# Designing a minibinder against a Micrococcaceae glutaredoxin

The target is a glutaredoxin from Micrococcaceae, and the sequence shown may be one domain of the protein.

Target sequence: MTSSDSPEPVTLLIKPDCHLCGDALHIAREVCLEFGLSLSEQSIFDGSGALLPEYVQFAEEVPVLLIDGIQRDFWKIDPVRMRRLLAVRRDSGGTD

Starting minibinder, 87 residues: SPLIDRIFAEAEELLEEARKFPILAPYIRVMQIMLDDRLREYRAKGDGLTEKELIRHEAFARMMIKYLRIRIRDAKAILAEAAEANQ

Computed backbone of the complex, before any changes:
Amino acid sequence: MTSSDSPEPVTLLIKPDCHLCGDALHIAREVCLEFGLSLSEQSIFDGSGALLPEYVQFAEEVPVLLIDGIQRDFWKIDPVRMRRLLAVRRDSGGTD
Amino acid sequence: SPLIDRIFAEAEELLEEARKFPILAPYIRVMQIMLDDRLREYRAKGDGLTEKELIRHEAFARMMIKYLRIRIRDAKAILAEAAEANQ
Repeated sequence: MTSSDSPEPVTLLIKPDCHLCGDALHIAREVCLEFGLSLSEQSIFDGSGALLPEYVQFAEEVPVLLIDGIQRDFWKIDPVRMRRLLAVRRDSGGTD
Repeated sequence: SPLIDRIFAEAEELLEEARKFPILAPYIRVMQIMLDDRLREYRAKGDGLTEKELIRHEAFARMMIKYLRIRIRDAKAILAEAAEANQ
């Protein structure tokens, strides 16, 4: 059985030298673990330090929480809101 | 830029409104720091800002307004639910 073709459902966009990213990573990791989900921890820069074109629109909003590719929170992540969104997602998308 | 000045002023007004909701305090602290830092940058150059810089400042200010409105709406919903539970 192969992995889903879809990207990981939950992504936190981050960058180097990001004062807010530590707390955001902690929250996102804990909430994803509660829901049995893997968190994608994605830098907005590639290995050469260039801003990835797909993340240009988020460059000044990092850290950014994406759920199914949609921005749901940023900077200081609200764990209550995140849990609510993932619970709705789980209950709405119960079929595979 | 008079347009961008007004947009930043709206963001400042919404931040002040958001302070009325103690549940928002941790988010408002971060948003205030970010807004103050950006306003310092915007105001430091005065008429020296390029068109690209102006577009960037406008986008930032509009993003602030968007999320302040979301936070205020969510805070009001939480308070409305709490008031109903106390009946």

The target's site includes a strand from Q71 to F74 and a loop from W75 to D78. Around them lie the acidic loop residues E60 and E61 and the helical residues L20, R81 and R84. The binder faces this mix of aromatic and charged groups with helices 2 and 3.

All structures and outcomes here are computed by a model, not measured in an experiment. Each mutant is compared with the parent, meaning the best design so far. Residues belong to the binder unless marked as the target's.

Mutant 1. What does Y67I, in helix 3, do? Prediction: It is computed to be strongly unfavorable. Y67 rests against target F74 in the parent, whereas the mutant cannot be placed on the target with confidence. A short, branched side chain may be a poor substitute for a ring beside another ring.

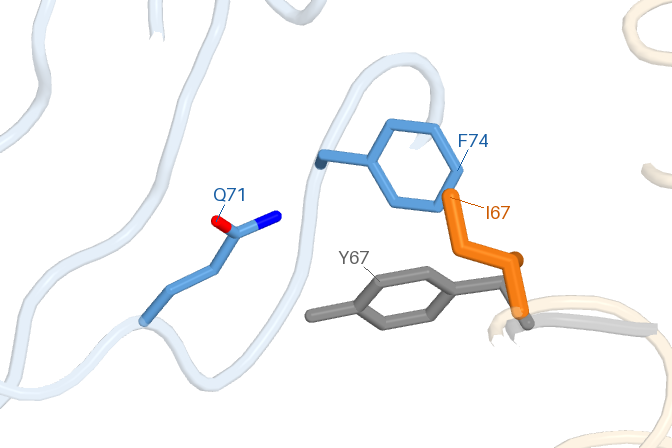
Y67I laid onto the parent's pose near target Q71 and F74, with the old side chain gray, the new one orange and target residues blue. Here and below, any dashes link polar atoms that lie close in one sampled model; some don't hold up in repeat predictions, and the text doesn't count them.

Mutant 2. How does Y67N fare? Prediction: The modelled interaction gets much weaker, and no reliable pose emerges. Small, polar asparagine probably cannot cover target F74 as tyrosine does.

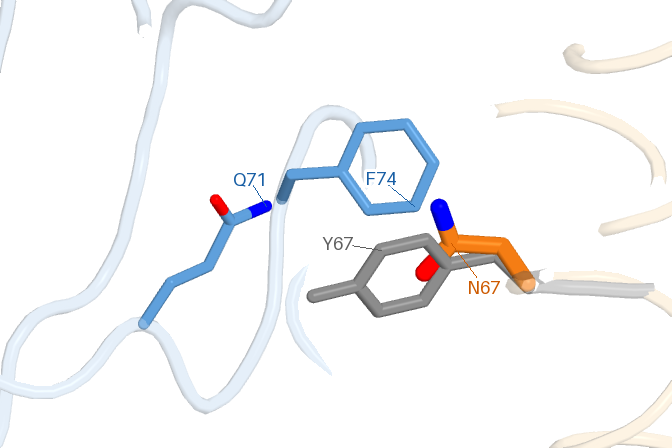
Y67N laid onto the parent's pose, with target Q71 and F74.

Mutant 3. What follows from M34V, in helix 2? Prediction: The mutant is predicted to bind far worse. M34 lies against target W75, and with valine the binding arrangement becomes uncertain. Valine's branching near the backbone may fit this helical position poorly.

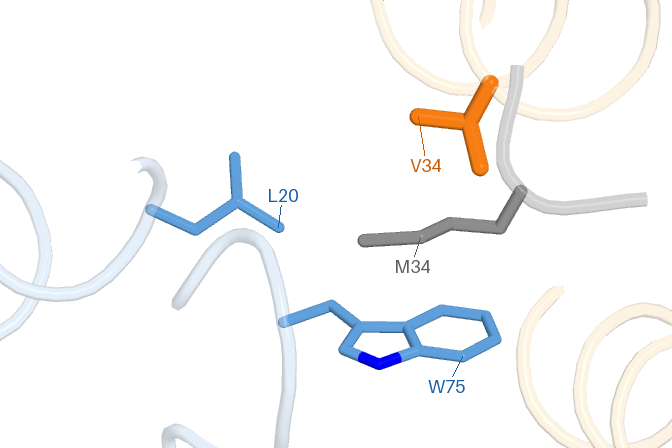
M34V beside target L20 and W75.

Mutant 4. How does R71N, in helix 3, compare? Prediction: It underperforms badly in silico. R71 forms a salt bridge with target D73 and a hydrogen bond to the backbone of target K76. Asparagine lacks both the charge and the reach, which may explain why the mutant has no dependable pose.

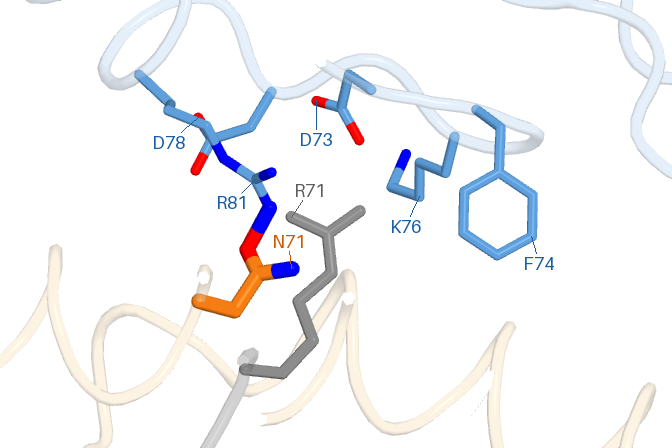
R71N among target D73, F74, K76, D78 and R81.

Mutant 5. What happens with Y67L? Prediction: The mutant is predicted to bind far more weakly, and its placement is unresolved. Leucine is hydrophobic, so packing against target F74 seems to depend on more than that property alone.

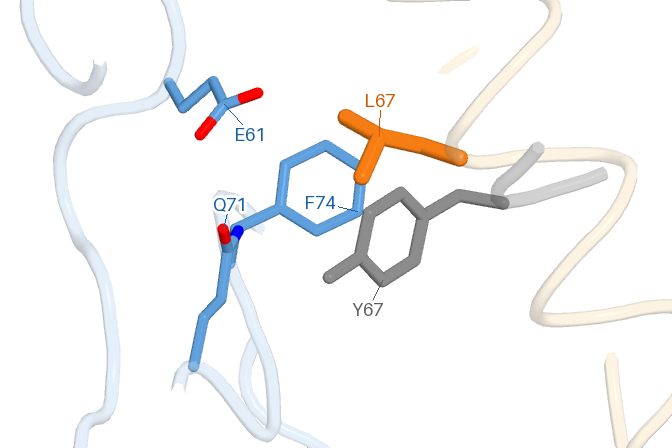
Y67L with target E61, Q71 and F74.

Mutant 6. What is the effect of Y27F+Y67I, spanning helices 2 and 3? Prediction: The pair is computed to be highly unfavorable, and the starting design remains the parent. There, Y27 meets target K76 and D78, and Y67 meets target F74, but the mutant yields no trustworthy complex. Y67I was very costly alone, so this says little about Y27F.

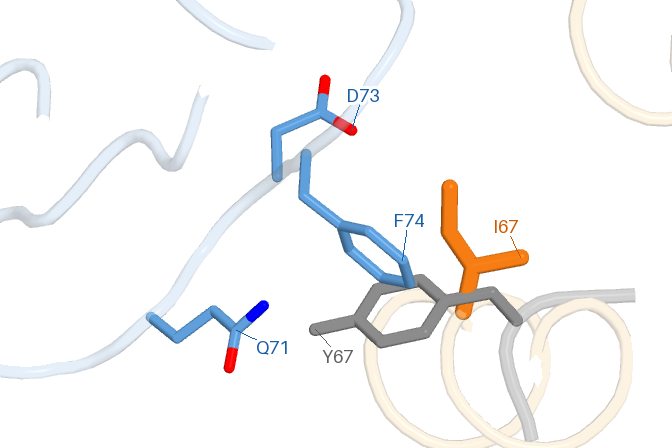
Y67I with target Q71, D73 and F74.

Mutant 7. How does R38F+I70M, also in helices 2 and 3, perform? Prediction: It outperforms in silico and becomes the parent. The salt bridge from R38 to target E60 disappears, and F38 finds no lasting partner. Where I70 only grazed target R81, M70 packs against target F74 and R81, plausibly thanks to its longer, flexible chain. K66 gains contacts with target E61 and F74, and Y67 with target W75, while P26, V30 and M63 give up some packing. Neither mutation can be credited alone.

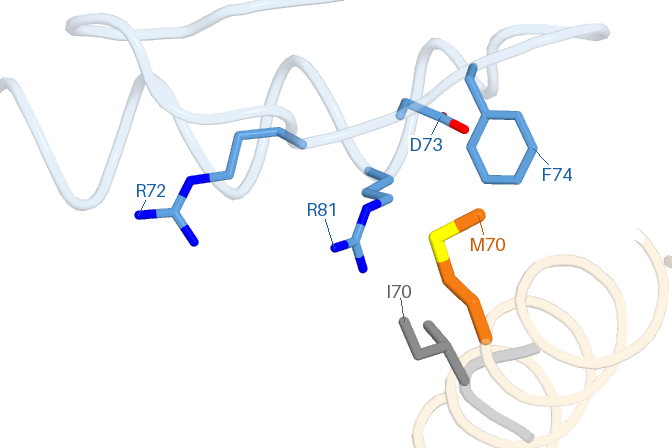
I70M with target R72, D73, F74 and R81.

Mutant 8. What does M63G, in helix 3, do? Prediction: The modelled interaction gets much stronger, and the mutation is carried forward. M63 pressed against target E60, E61 and W75, whereas glycine only brushes target E61, F74 and W75. A59 now reaches target E60, and D74 reaches target R81. The methionine may have been too bulky to let the helix settle.

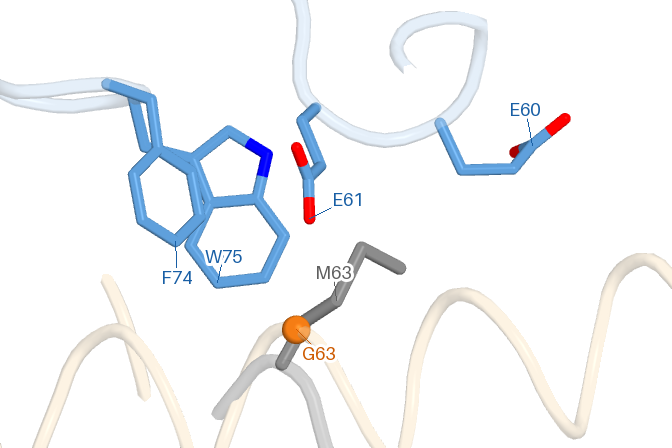
M63G with target E60, E61, F74 and W75.

Mutant 9. What comes of Y27K+Y67L? Prediction: The mutant is predicted to bind much worse, and in a different pose. In the parent, Y27 packs against target K76 and D78 and hydrogen-bonds to the latter, while Y67 covers target F74 and W75 and hydrogen-bonds to the backbone of target K76. K27 instead pairs with target E61 and the backbone of target Q57, and L67 sits on target E61 and F74. The tyrosines may help set the binder's orientation.

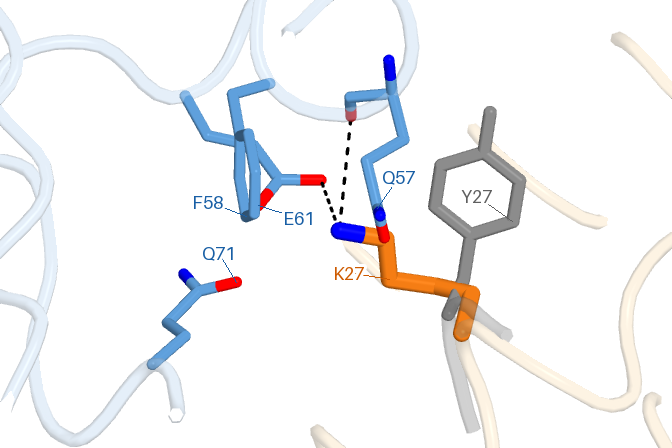
Y27K with target Q57, F58, E61 and Q71, the parent laid onto the mutant's pose.

Mutant 10. How does K66R, in helix 3, fare? Prediction: It is computed to be about neutral, so K66 stays. Arginine keeps the salt bridge to target E61 but loses lysine's hydrogen bond to target Q71 and its packing on target F74. The shared positive charge may be what counts.

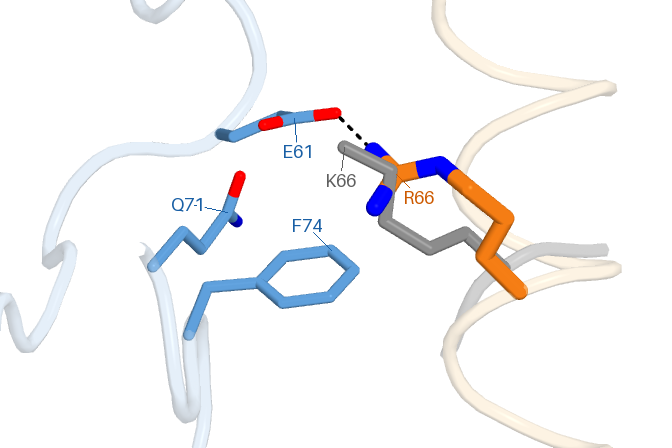
K66R beside target E61, Q71 and F74.

Mutant 11. What about V30L, in helix 2? Prediction: The modelled interaction hardly changes, and the parent keeps V30. Both side chains touch target L20 and K76, so the extra carbon appears to fit without adding anything.

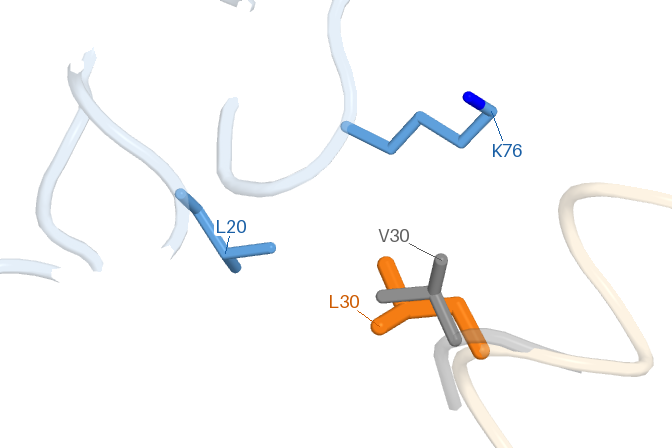
V30L with target L20 and K76.

Mutant 12. How does Y27F+Y67L compare? Prediction: It underperforms by a wide margin in silico. F27 has no persistent hold on the target, and L67 keeps only the contact with target F74, so both tyrosine hydrogen bonds are gone. V30, M31 and R56 also lose packing, which new contacts from K66 and M70 apparently cannot offset.

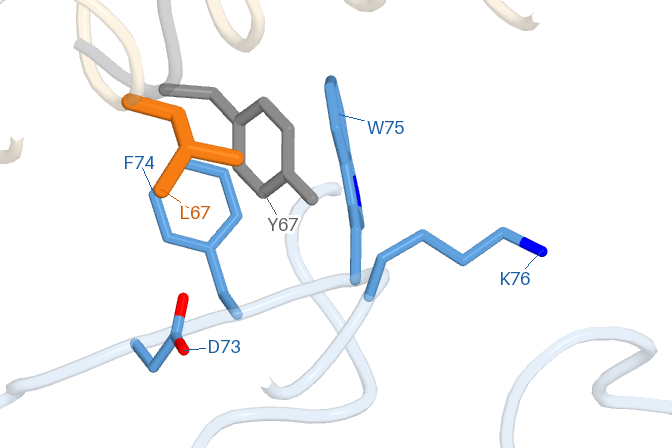
Y67L with target D73, F74, W75 and K76.

Mutant 13. What follows from R56E, in helix 3? Prediction: The mutant is predicted to bind about as well as the parent, which is retained. Glutamate still lies against target E60, but a salt bridge gives way to neighboring negative charges. The contacts do not explain why this is tolerated.

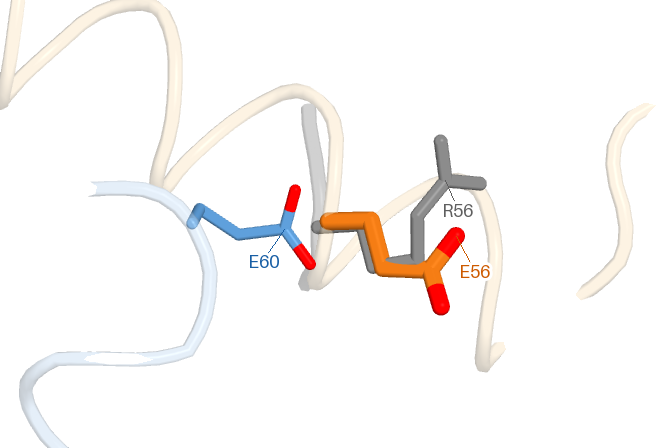
R56E next to target E60.

Mutant 14. What is the effect of P26E+Y67I, in helices 2 and 3? Prediction: The modelled interaction gets far weaker. P26 only skimmed target K76, and E26 has no regular partner. I67 retains target F74 but loses target W75 and the backbone hydrogen bond, while Y27 loses its hydrogen bond to target D78. Y67I is the likelier cause given mutant 1, although P26E is not tested alone.

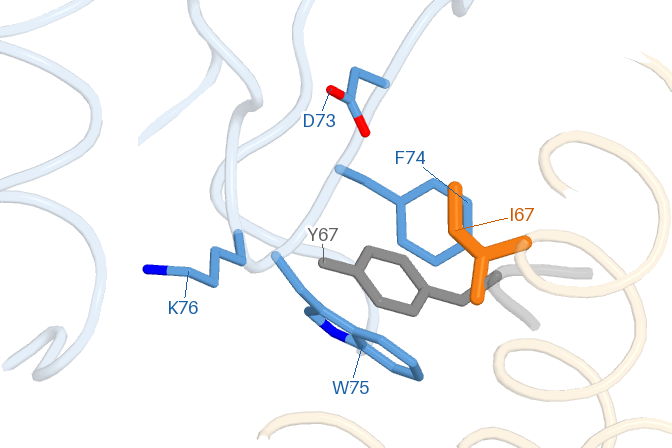
Y67I with target D73, F74, W75 and K76.

Mutant 15. What happens with F38R, in helix 2? Prediction: This mutant is predicted to bind more tightly and becomes the parent. Phenylalanine made no sustained contact, whereas the returning arginine restores the salt bridge to target E60. This suggests that I70M drove the gain in mutant 7, though position 63 has changed since then.

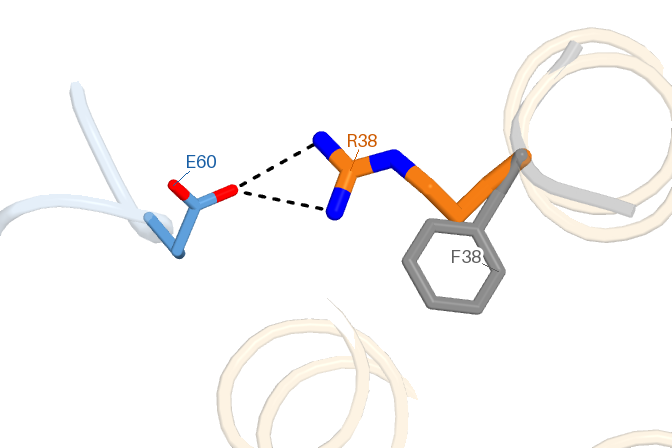
F38R next to target E60.

Mutant 16. How does Y27F+Y67A perform? Prediction: The pair is computed to be unfavorable. F27 keeps target K76 but lets go of target D78. A67 still touches target F74 and W75 but loses the backbone hydrogen bond, and R71 loses its salt bridge to target D73. The lost polar contacts may account for the decline.

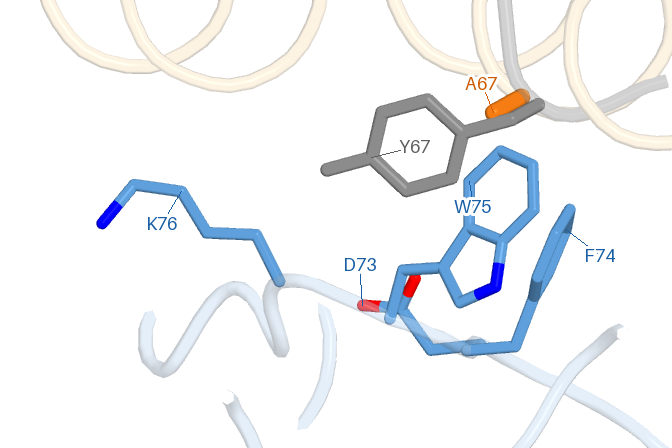
Y67A with target D73, F74, W75 and K76.

Mutant 17. What comes of Y27F+G63A? Prediction: It roughly matches the parent in silico and is not carried forward. F27 packs against target K76 and D78 without the hydrogen bond, and A63 meets target E61 and W75 more fully than glycine did. With Y67 present, the Y27 hydroxyl looks dispensable.

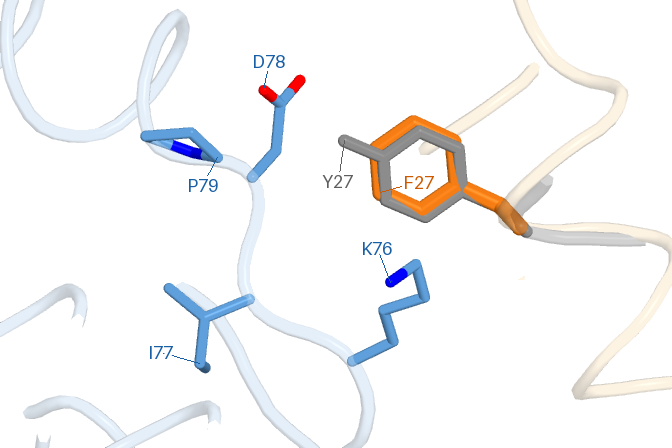
Y27F with target K76, I77, D78 and P79.

Mutant 18. What does M34N do? Prediction: Modelled binding is essentially unchanged, and M34 stays. Methionine lies on target L20 and W75, while asparagine makes only glancing contact with target L20. That packing therefore seems unnecessary in this parent. The contrast with M34V could reflect valine's shape or a less forgiving starting design.

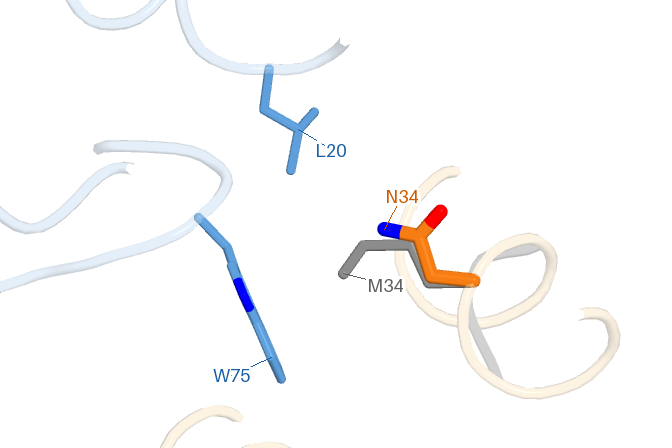
M34N beside target L20 and W75.

Mutant 19. How does G63A fare alone? Prediction: It is computed to be neutral, and the parent keeps G63. The added methyl group turns light contact with target E61 and W75 into packing. There seems to be room for alanine where methionine was crowded.

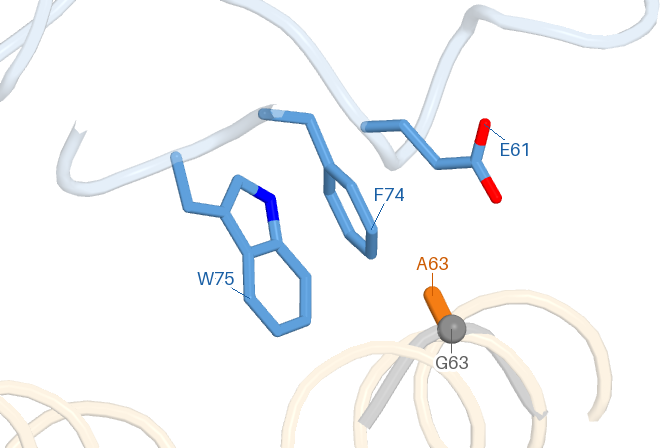
G63A with target E61, F74 and W75.

The best design overall is mutant 15, which differs from the start by M63G+I70M and is predicted to bind far better, with a confidently modelled interface.

Final sequence: SPLIDRIFAEAEELLEEARKFPILAPYIRVMQIMLDDRLREYRAKGDGLTEKELIRHEAFARGMIKYLRMRIRDAKAILAEAAEANQ

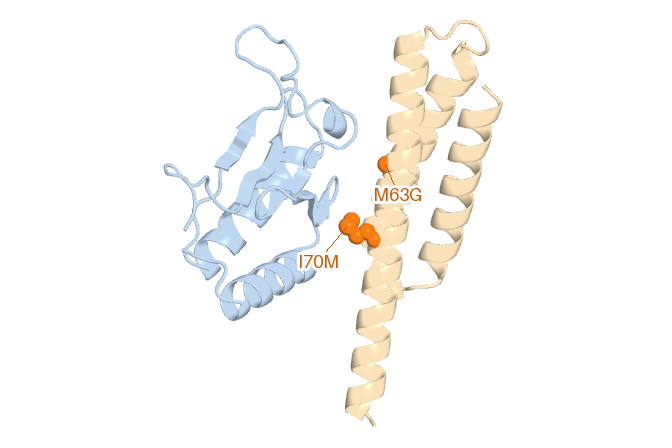
The final complex, with the target pale blue, the binder pale orange and the changed positions, M63G and I70M, as orange spheres.

The predictions favor a binder that covers target F74 and W75. Tyrosine at 67 touches both rings and hydrogen-bonds to the backbone of target K76. M31, M34, F60 and M64 surround target W75, and methionine at 70 spans target D73, F74 and R81. Position 63 is best kept small, as glycine or alanine. Position 27 accepts tyrosine or phenylalanine against target K76 and D78, and position 30 accepts valine or leucine.

Around this core, the predictions favor complementary charges: arginine at 38 for target E60, lysine or arginine at 66 for target E61, and arginine at 71 for target D73 and D78. The binder's D74 pairs with target R81 and R84 but is never varied, while the charge at 56 appears to matter little. The models argue against replacing Y67 with an aliphatic or small polar residue, and against asparagine at 71, methionine at 63, phenylalanine at 38 and, at least in the starting design, valine at 34.